Student: The target is a glyoxalase-like domain-containing protein from the Terrabacteria group.

Target sequence: MVAFVKSVTFDCAEPLRLATFWAAALGSNVDEDSTDERAWVEPAGWGGPTLWFQPVPEAKTAKNRQHFDLRTMDTVEAEVERLVALGATVTGGDGDLVVMADPEGNEFCVES

Starting binder: GKVLKGSDVDVKKGETAKVYINGELIMEKVNKVKPNDTPSYQEIKTKNHEFFLKYVNGKLSLLDDNKKVITDVVFEKEDGVVTLYYEYDD

Here is the predicted structure of the unmutated complex.
């Protein structure tokens, strides 16, 4: 039997705040049983895995070595503007592919 | 169950969605998302085409290669299962 990806876990400082960003970003919901000690978005958007958010004491000190590629159904410019309004930051890239960070600095890409 | 043809269908949180394209089951998933006015999407790839599922305001729709809503999807609802059937010729 073969395993499958059930979830992706974010180690973070503020689980509920980060879960709120990702739920809004992906058109999903923070699960109502979530707390500051553990939160999740289920599923991540309609087709993605569950996102889990758990607190850790250490700060992020380097770029992540994994990231999401988000595909927008509109223009990259429009989606980037929307994500900035939700609390993301642009960190690089251009027109066809923009590199962003979530409110805790986790990098992700936006493309069409 | 009820059979409808159209552009979208209500899918409640907790109901199962199934998608058949040209008779092949492509996706079966329990919907865990509450109605939201921000749309969410899933890619569905077939051999020759890329379709998208769009969920917004409690309604599921199927989009074509050009991201346009397909208006002749057949929907069936029975016992908490919402099934989408789409047939096309290349």

Tutor: Every structure and binding outcome here is predicted by modelling rather than measured.

Student: The first round mutates the binder's lysine 32 to serine and glutamate 43 to tyrosine. How does that rank against the starting design?

Tutor: Far below it in predicted binding, with no reliable pose. Binder Lys32 originally forms a salt bridge with target Glu42, and binder Glu43 with target Arg71. Both replacements are uncharged, so lost charge pairing is a plausible cause.

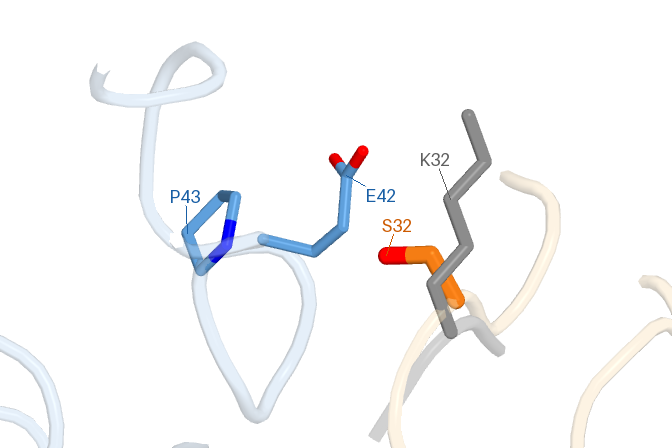
Lysine 32 to serine near target Glu42 and Pro43, with the old side chain gray, the new orange and target residues blue. Each close-up shows one of several predicted models, with close polar atoms joined by dashes; the description keeps to bonds found in a majority of the models.

Student: Does the binder with asparagine 36 to threonine and leucine 60 to methionine bind more or less avidly?

Tutor: More avidly, by prediction, so it becomes the current lead. Loop position 36 shifts its hydrogen bond from the backbone of target Ser28 to that of Gly27, while packing against Ser28. Met60, like the leucine, rests against target Trp46, which gains a backbone hydrogen bond from binder Val30. Either mutation could be responsible.

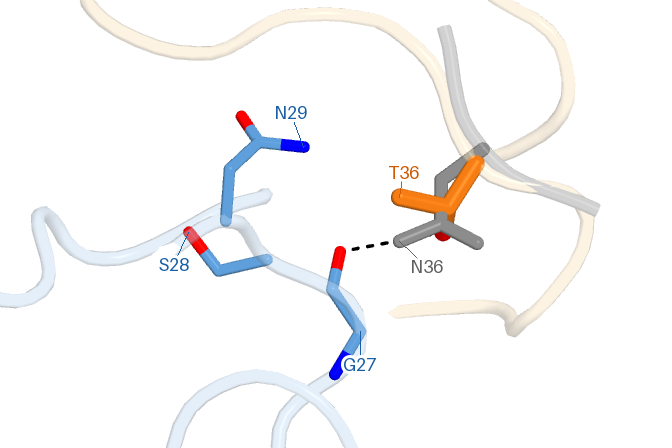
Asparagine 36 to threonine beside target Gly27, Ser28 and Asn29.

Student: With lysine 13 to tyrosine and glutamine 42 to glutamate, is the complex more or less stable?

Tutor: Much less stable in the model. Binder Lys13 only grazes target Glu32, and tyrosine finds no lasting partner. Binder Gln42 hydrogen-bonds to the backbone of target Trp46, whereas glutamate merely packs against Trp46 and Gly47. A charge may sit poorly against this uncharged loop.

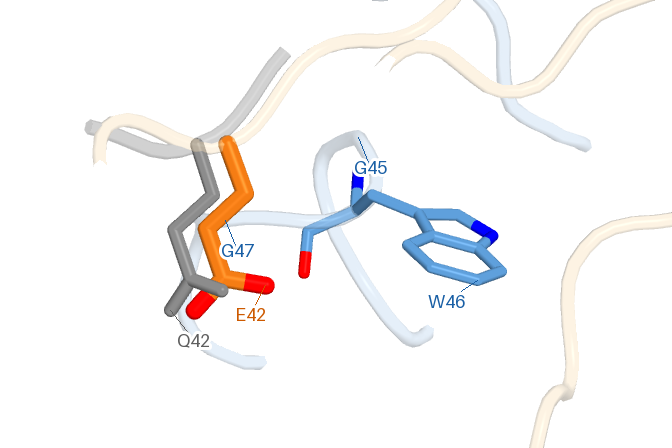
Glutamine 42 to glutamate beside target Gly45, Trp46 and Gly47.

Student: Is combining glutamine 42 to asparagine, tyrosine 55 to valine and methionine 60 to phenylalanine neutral for binding?

Tutor: No, it is predicted to help, and the current lead now carries these mutations along with Thr36. Binder Asn42 packs against target Gly45 and Trp46. Val55 trades tyrosine's contact with target Trp46 for Ala44, keeping Gly45, and Phe60 loses steady contact. Binder Lys29 gains hydrogen bonds to the backbone of target Pro43 and Ala44. Smaller strand residues at 42 and 55 may let that loop settle closer.

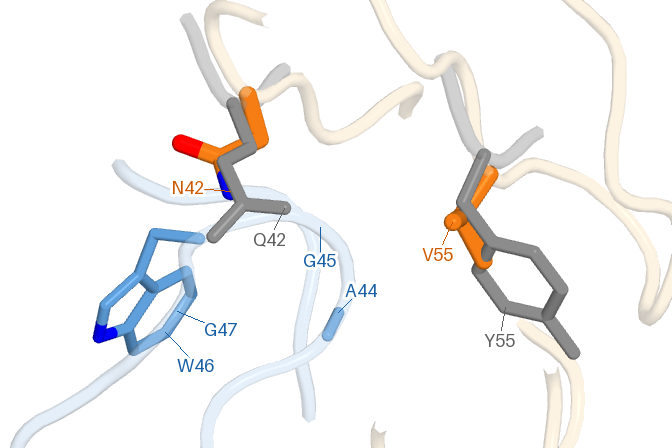
Glutamine 42 to asparagine and tyrosine 55 to valine along target Ala44 through Gly47.

Student: True or false: lysine 34 to glutamine, serine 40 to threonine and lysine 67 to arginine strengthen binding.

Tutor: False; predicted binding gets much weaker. Gln34 loses the lysine's salt bridge with target Glu32. Binder Ser40 hydrogen-bonds to the backbone of target Leu26 and Gly45, but threonine does not, perhaps because its extra methyl crowds the site. Arg67 also puts positive charge near target Arg71.

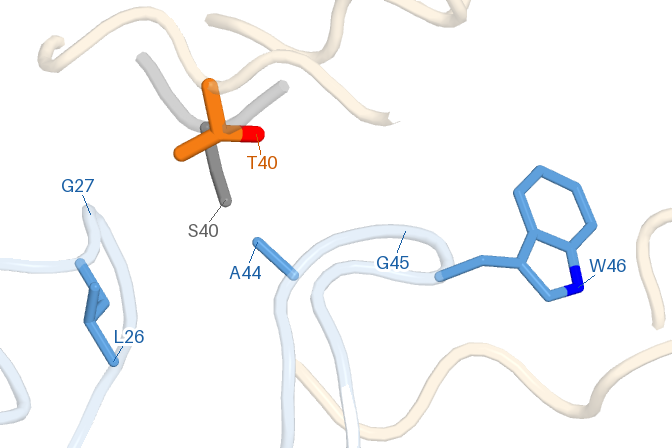
Serine 40 to threonine among target Leu26, Gly27, Ala44 and Gly45.

Student: Do lysine 29 to glutamate, lysine 34 to tyrosine and glutamate 43 to aspartate damage the interface?

Tutor: Yes, binding is expected to suffer. Binder Lys29 donates hydrogen bonds to the backbone of target Pro43, Ala44 and Trp46; glutamate cannot donate, and just leans on Trp46. Tyr34 gives up the salt bridge with target Glu32, and the shorter Asp43 hardly reaches target Arg71.

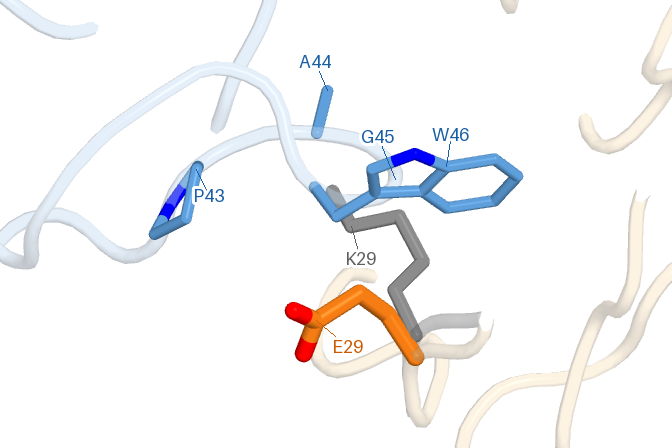
Lysine 29 to glutamate beside target Pro43, Ala44 and Trp46.

Student: Where do proline 39 to aspartate, glutamate 50 to aspartate and leucine 63 to alanine rank against the current lead?

Tutor: Far below it, with no convincing complex predicted. Shortening binder Glu50 may break its salt bridge with target Arg71. Binder Pro39 and Leu63 only brush the target, though they could support the binder's fold.

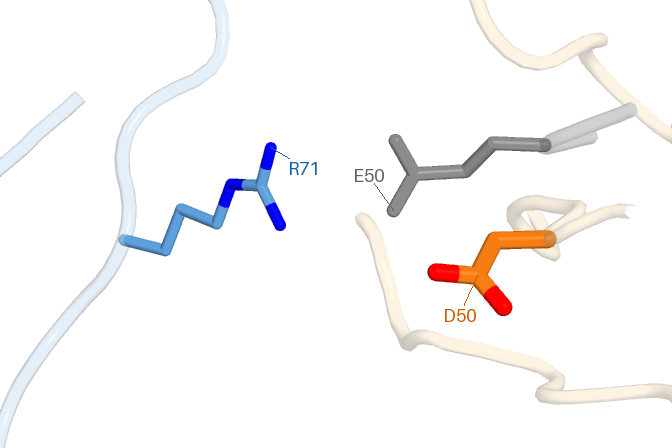
Glutamate 50 to aspartate near target Arg71.

Student: With alanine 17 to leucine, threonine 36 to asparagine and asparagine 42 to glutamine, is binding more or less avid?

Tutor: Less avid, the prediction says. Neither residue at binder position 17 makes steady contact, and Asn36 recovers its hydrogen bond to target Ser28. The longer Gln42 packs against target Gly47 in place of Gly45, while binder Lys29 loses its bond to target Pro43. Reversing earlier mutations seems to loosen the fit.

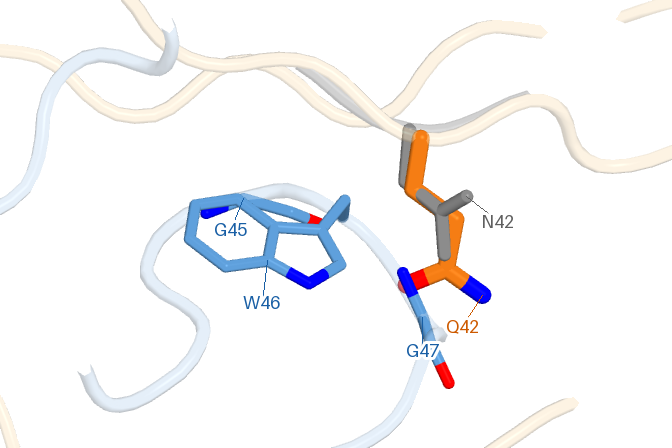
Asparagine 42 to glutamine beside target Gly45, Trp46 and Gly47.

Student: Would valine 33 to threonine with leucine 53 to alanine make the complex more or less stable?

Tutor: Less stable, as modelled. Binder Val33, in a loop, packs against target Glu42 and Ala44. Threonine, similarly shaped but polar, keeps only Glu42, suggesting that Ala44 favors a nonpolar neighbor. Binder position 53 makes only glancing contact either way, though alanine could leave a gap within the binder.

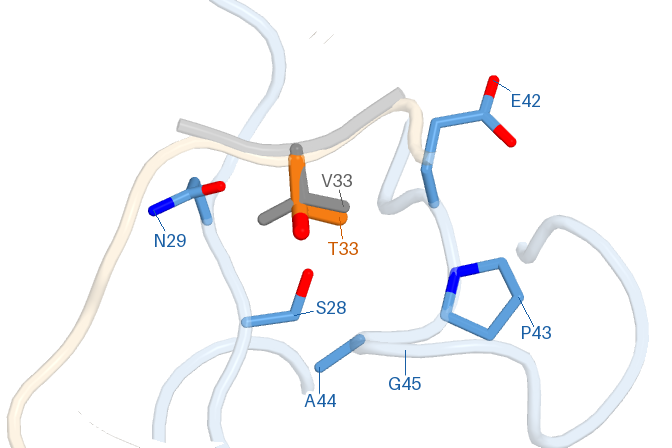
Valine 33 to threonine near target Glu42 and Ala44.

Student: Is valine 33 to isoleucine with glutamate 43 to aspartate neutral?

Tutor: No, it is predicted to be detrimental. Ile33 still packs against target Glu42 and Ala44, and Asp43 keeps the salt bridge with target Arg71 but not the packing. Those modest differences explain little, though binder Lys29 also loses its hydrogen bonds to the target backbone.

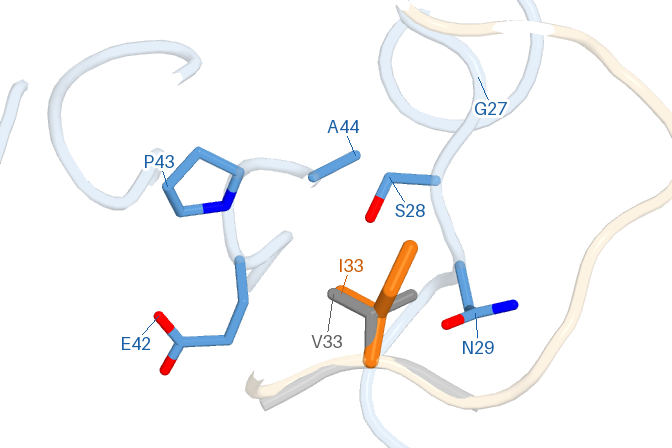
Valine 33 to isoleucine near target Glu42 and Ala44.

Student: True or false: valine 33 to histidine with lysine 67 to threonine strengthens binding.

Tutor: False; computed binding falls sharply. His33 leaves target Glu42, hydrogen-bonds to Ser28 and packs against Asn29 and Ala44. Thr67 keeps the lysine's contact with target Met73. Binder Lys29 again loses its backbone partners, so the bulkier ring may displace the target loop.

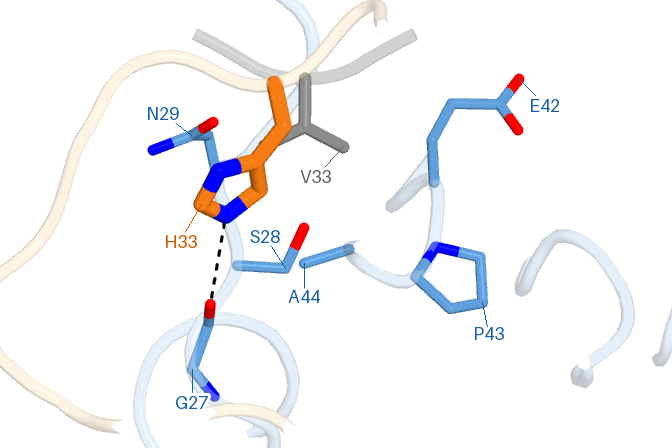
Valine 33 to histidine among target Ser28, Asn29, Glu42 and Ala44.

Student: Do lysine 29 to arginine, asparagine 42 to valine and glutamate 50 to glutamine harm the interface?

Tutor: Yes, predicted binding suffers badly. Binder Arg29 keeps the charge but packs against target Trp46 without lysine's hydrogen bonds, so shape probably matters too. Val42 still lies along target Gly45 and Trp46, adding Gly47, while neutral Gln50 forfeits the salt bridge with target Arg71.

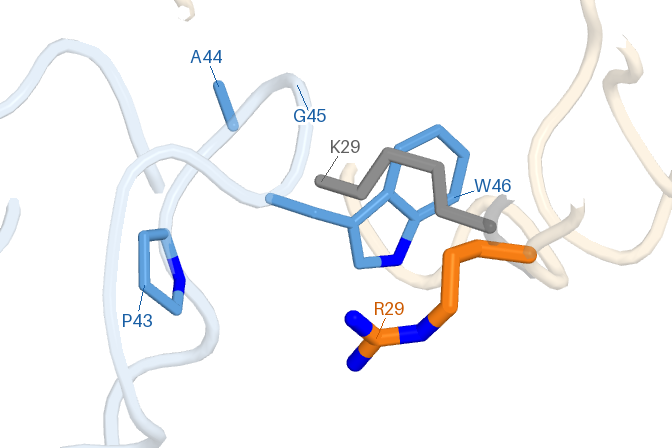
Lysine 29 to arginine beside target Pro43, Ala44 and Trp46.

Student: How does serine 40 to tyrosine with asparagine 42 to glutamate rank?

Tutor: Far below the current lead in the prediction. Tyr40 packs against target Ala44 and Gly45 but loses serine's hydrogen bonds, probably being too large. Binder Glu42 does hydrogen-bond to the backbone of target Trp46 and Gly47, yet binder Lys29 loses its hold on that loop.

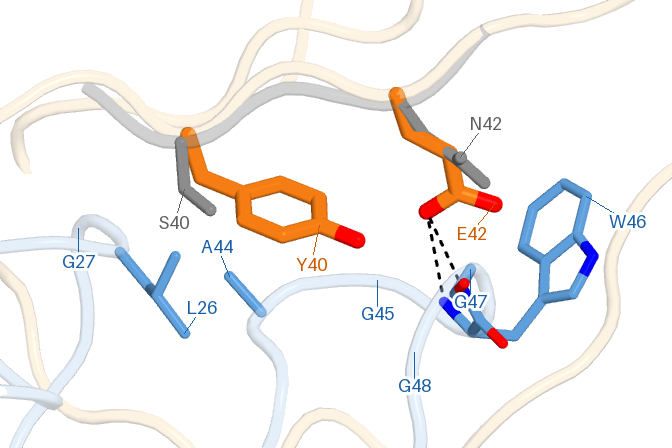
Serine 40 to tyrosine and asparagine 42 to glutamate near target Leu26 and Ala44 through Gly47.

Student: Do lysine 29 to phenylalanine and lysine 34 to leucine give more or less avid binding?

Tutor: Less avid in the model. Phe29 packs against target Gly45 and Trp46, but its ring cannot replace lysine's hydrogen bonds. Leu34 keeps the backbone hydrogen bond to target Asn29 and loses the salt bridge with Glu32. Nonpolar packing seems a poor trade here.

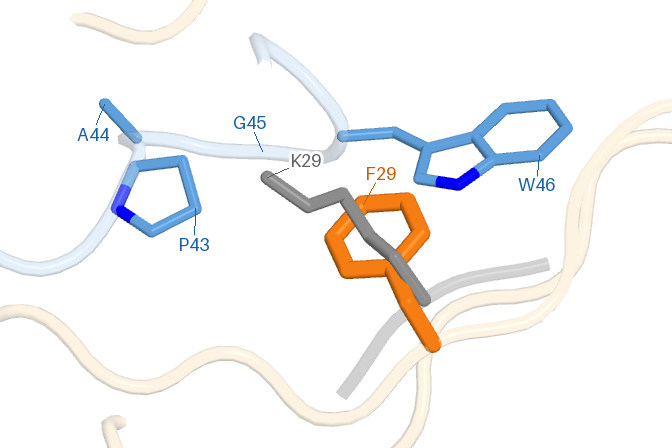
Lysine 29 to phenylalanine beside target Pro43 through Trp46.

Student: With threonine 36 to valine and tyrosine 41 to tryptophan, is the complex more or less stable?

Tutor: About equally stable by prediction, so the current lead stays. Val36 packs against target Gly27, Ser28 and Asn29, which threonine only skims. Trp41, like tyrosine, rests on target Met73 and hydrogen-bonds backbone to backbone with target Trp46. That bond needs no particular side chain, which may explain the tolerance.

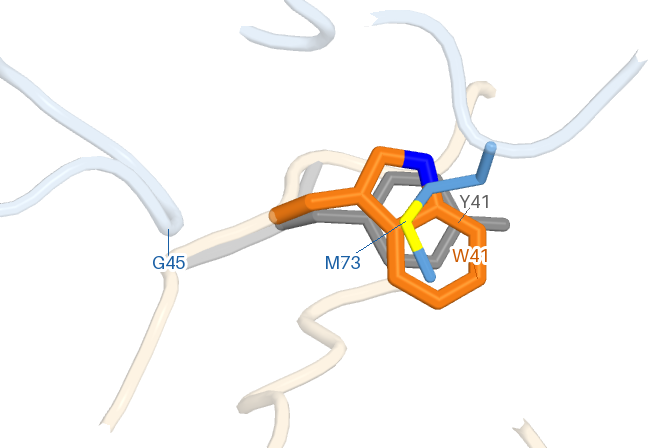
Tyrosine 41 to tryptophan near target Gly45 and Met73.

Student: Are lysine 29 to arginine, serine 40 to glutamine and phenylalanine 60 to valine neutral together?

Tutor: No, they are predicted to be very detrimental. Arg29 keeps the hydrogen bond to target Trp46 but not those to Pro43 and Ala44. Gln40 bonds to target Leu26 but no longer Gly45. Val60 gains contact with target Trp46, yet binder Tyr41 loses its backbone bond there. Packing around the tryptophan apparently fails to compensate.

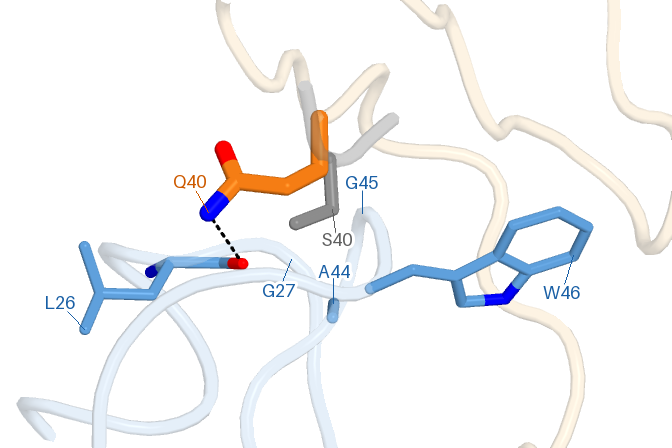
Serine 40 to glutamine among target Leu26, Ala44 and Gly45.

Student: True or false: glutamate 43 to isoleucine, glutamate 50 to aspartate and phenylalanine 52 to tyrosine strengthen binding.

Tutor: False; modelled binding gets weaker. All three strand positions let go of target Arg71. Ile43 has no charge, Asp50 seems too short for the salt bridge, and Tyr52 keeps only phenylalanine's contact with target Met73.

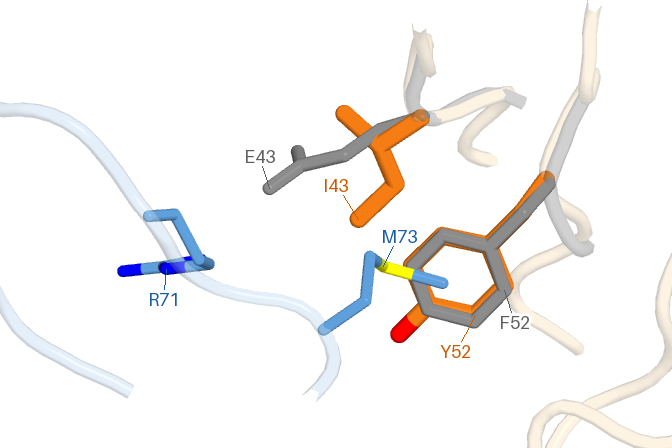
Phenylalanine 52 to tyrosine and glutamate 43 to isoleucine near target Arg71 and Met73.

Student: Does serine 40 to glutamate with glutamate 43 to isoleucine damage the interface?

Tutor: Yes, severely; the prediction yields no trustworthy pose. Ile43 cannot form a salt bridge with target Arg71, but the previous round retains a pose despite it. That casts suspicion on Glu40, which puts a larger, charged group where serine bonds to the target backbone.

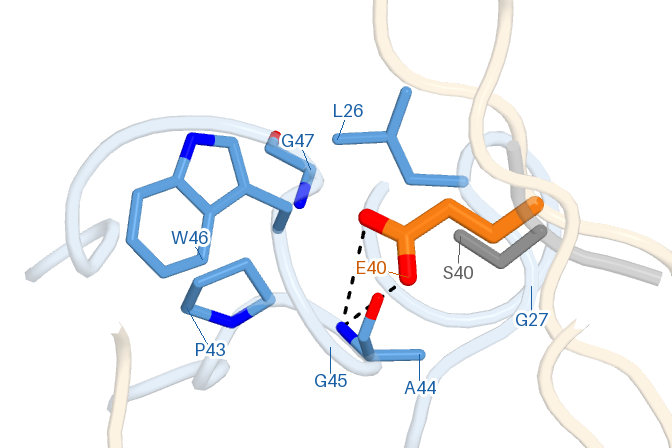
Serine 40 to glutamate near target Leu26, Gly27, Ala44 and Gly45.

Student: Where do valine 33 to alanine, threonine 36 to aspartate and valine 55 to phenylalanine rank?

Tutor: Far below the current lead, with no dependable binding arrangement predicted. The binder's valines both pack against target Ala44, so alanine may leave a hollow while phenylalanine crowds it. Asp36 adds charge where threonine lightly touches target Gly27 through Asn29. Their separate effects are unknown.

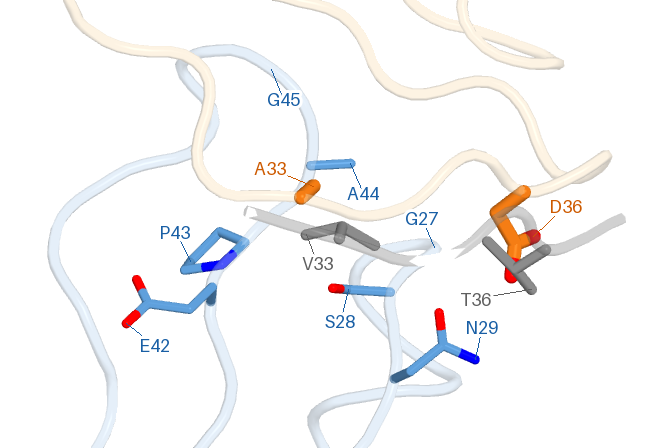
Valine 33 to alanine and threonine 36 to aspartate near target Gly27 through Asn29, Glu42 and Ala44.

Student: Which design is best overall?

Tutor: The lead from round four, with a confident modelled interface and far better predicted binding than the start. It carries asparagine 36 to threonine, glutamine 42 to asparagine, tyrosine 55 to valine and leucine 60, by way of methionine, to phenylalanine.

Final binder: GKVLKGSDVDVKKGETAKVYINGELIMEKVNKVKPTDTPSYNEIKTKNHEFFLKVVNGKFSLLDDNKKVITDVVFEKEDGVVTLYYEYDD

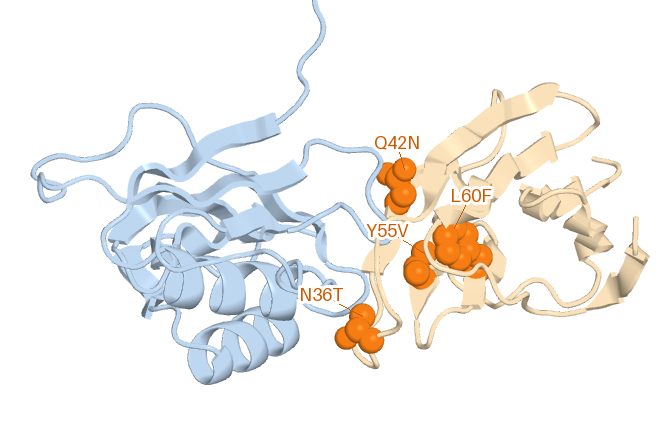
The final complex, with the target pale blue, the binder pale orange and side chains differing from the start as orange spheres.

Student: What does this target want from a binder?

Tutor: The predictions favor a close fit to the backbone of the target loop from Pro43 to Trp46, though no mutation appears alone, so individual roles are inferred. On the binder, that means lysine at 29 and a small serine at 40 for hydrogen bonds, compact asparagine at 42, and valines at 33 and 55 against target Ala44. Position 41 contributes its backbone and an aromatic ring against target Met73, and position 36 accepts threonine or valine.

They also favor binder glutamates at 43 and 50 pairing with target Arg71, binder Phe52 packing against target Arg71 and Met73, and binder lysines at 13 and 34 facing target Glu32.

They disfavor enlarging binder Ser40, replacing Lys29 even with arginine, placing glutamate at 42, shortening or neutralizing the glutamates at 43 and 50, and adding packing around target Trp46 at the expense of backbone hydrogen bonds.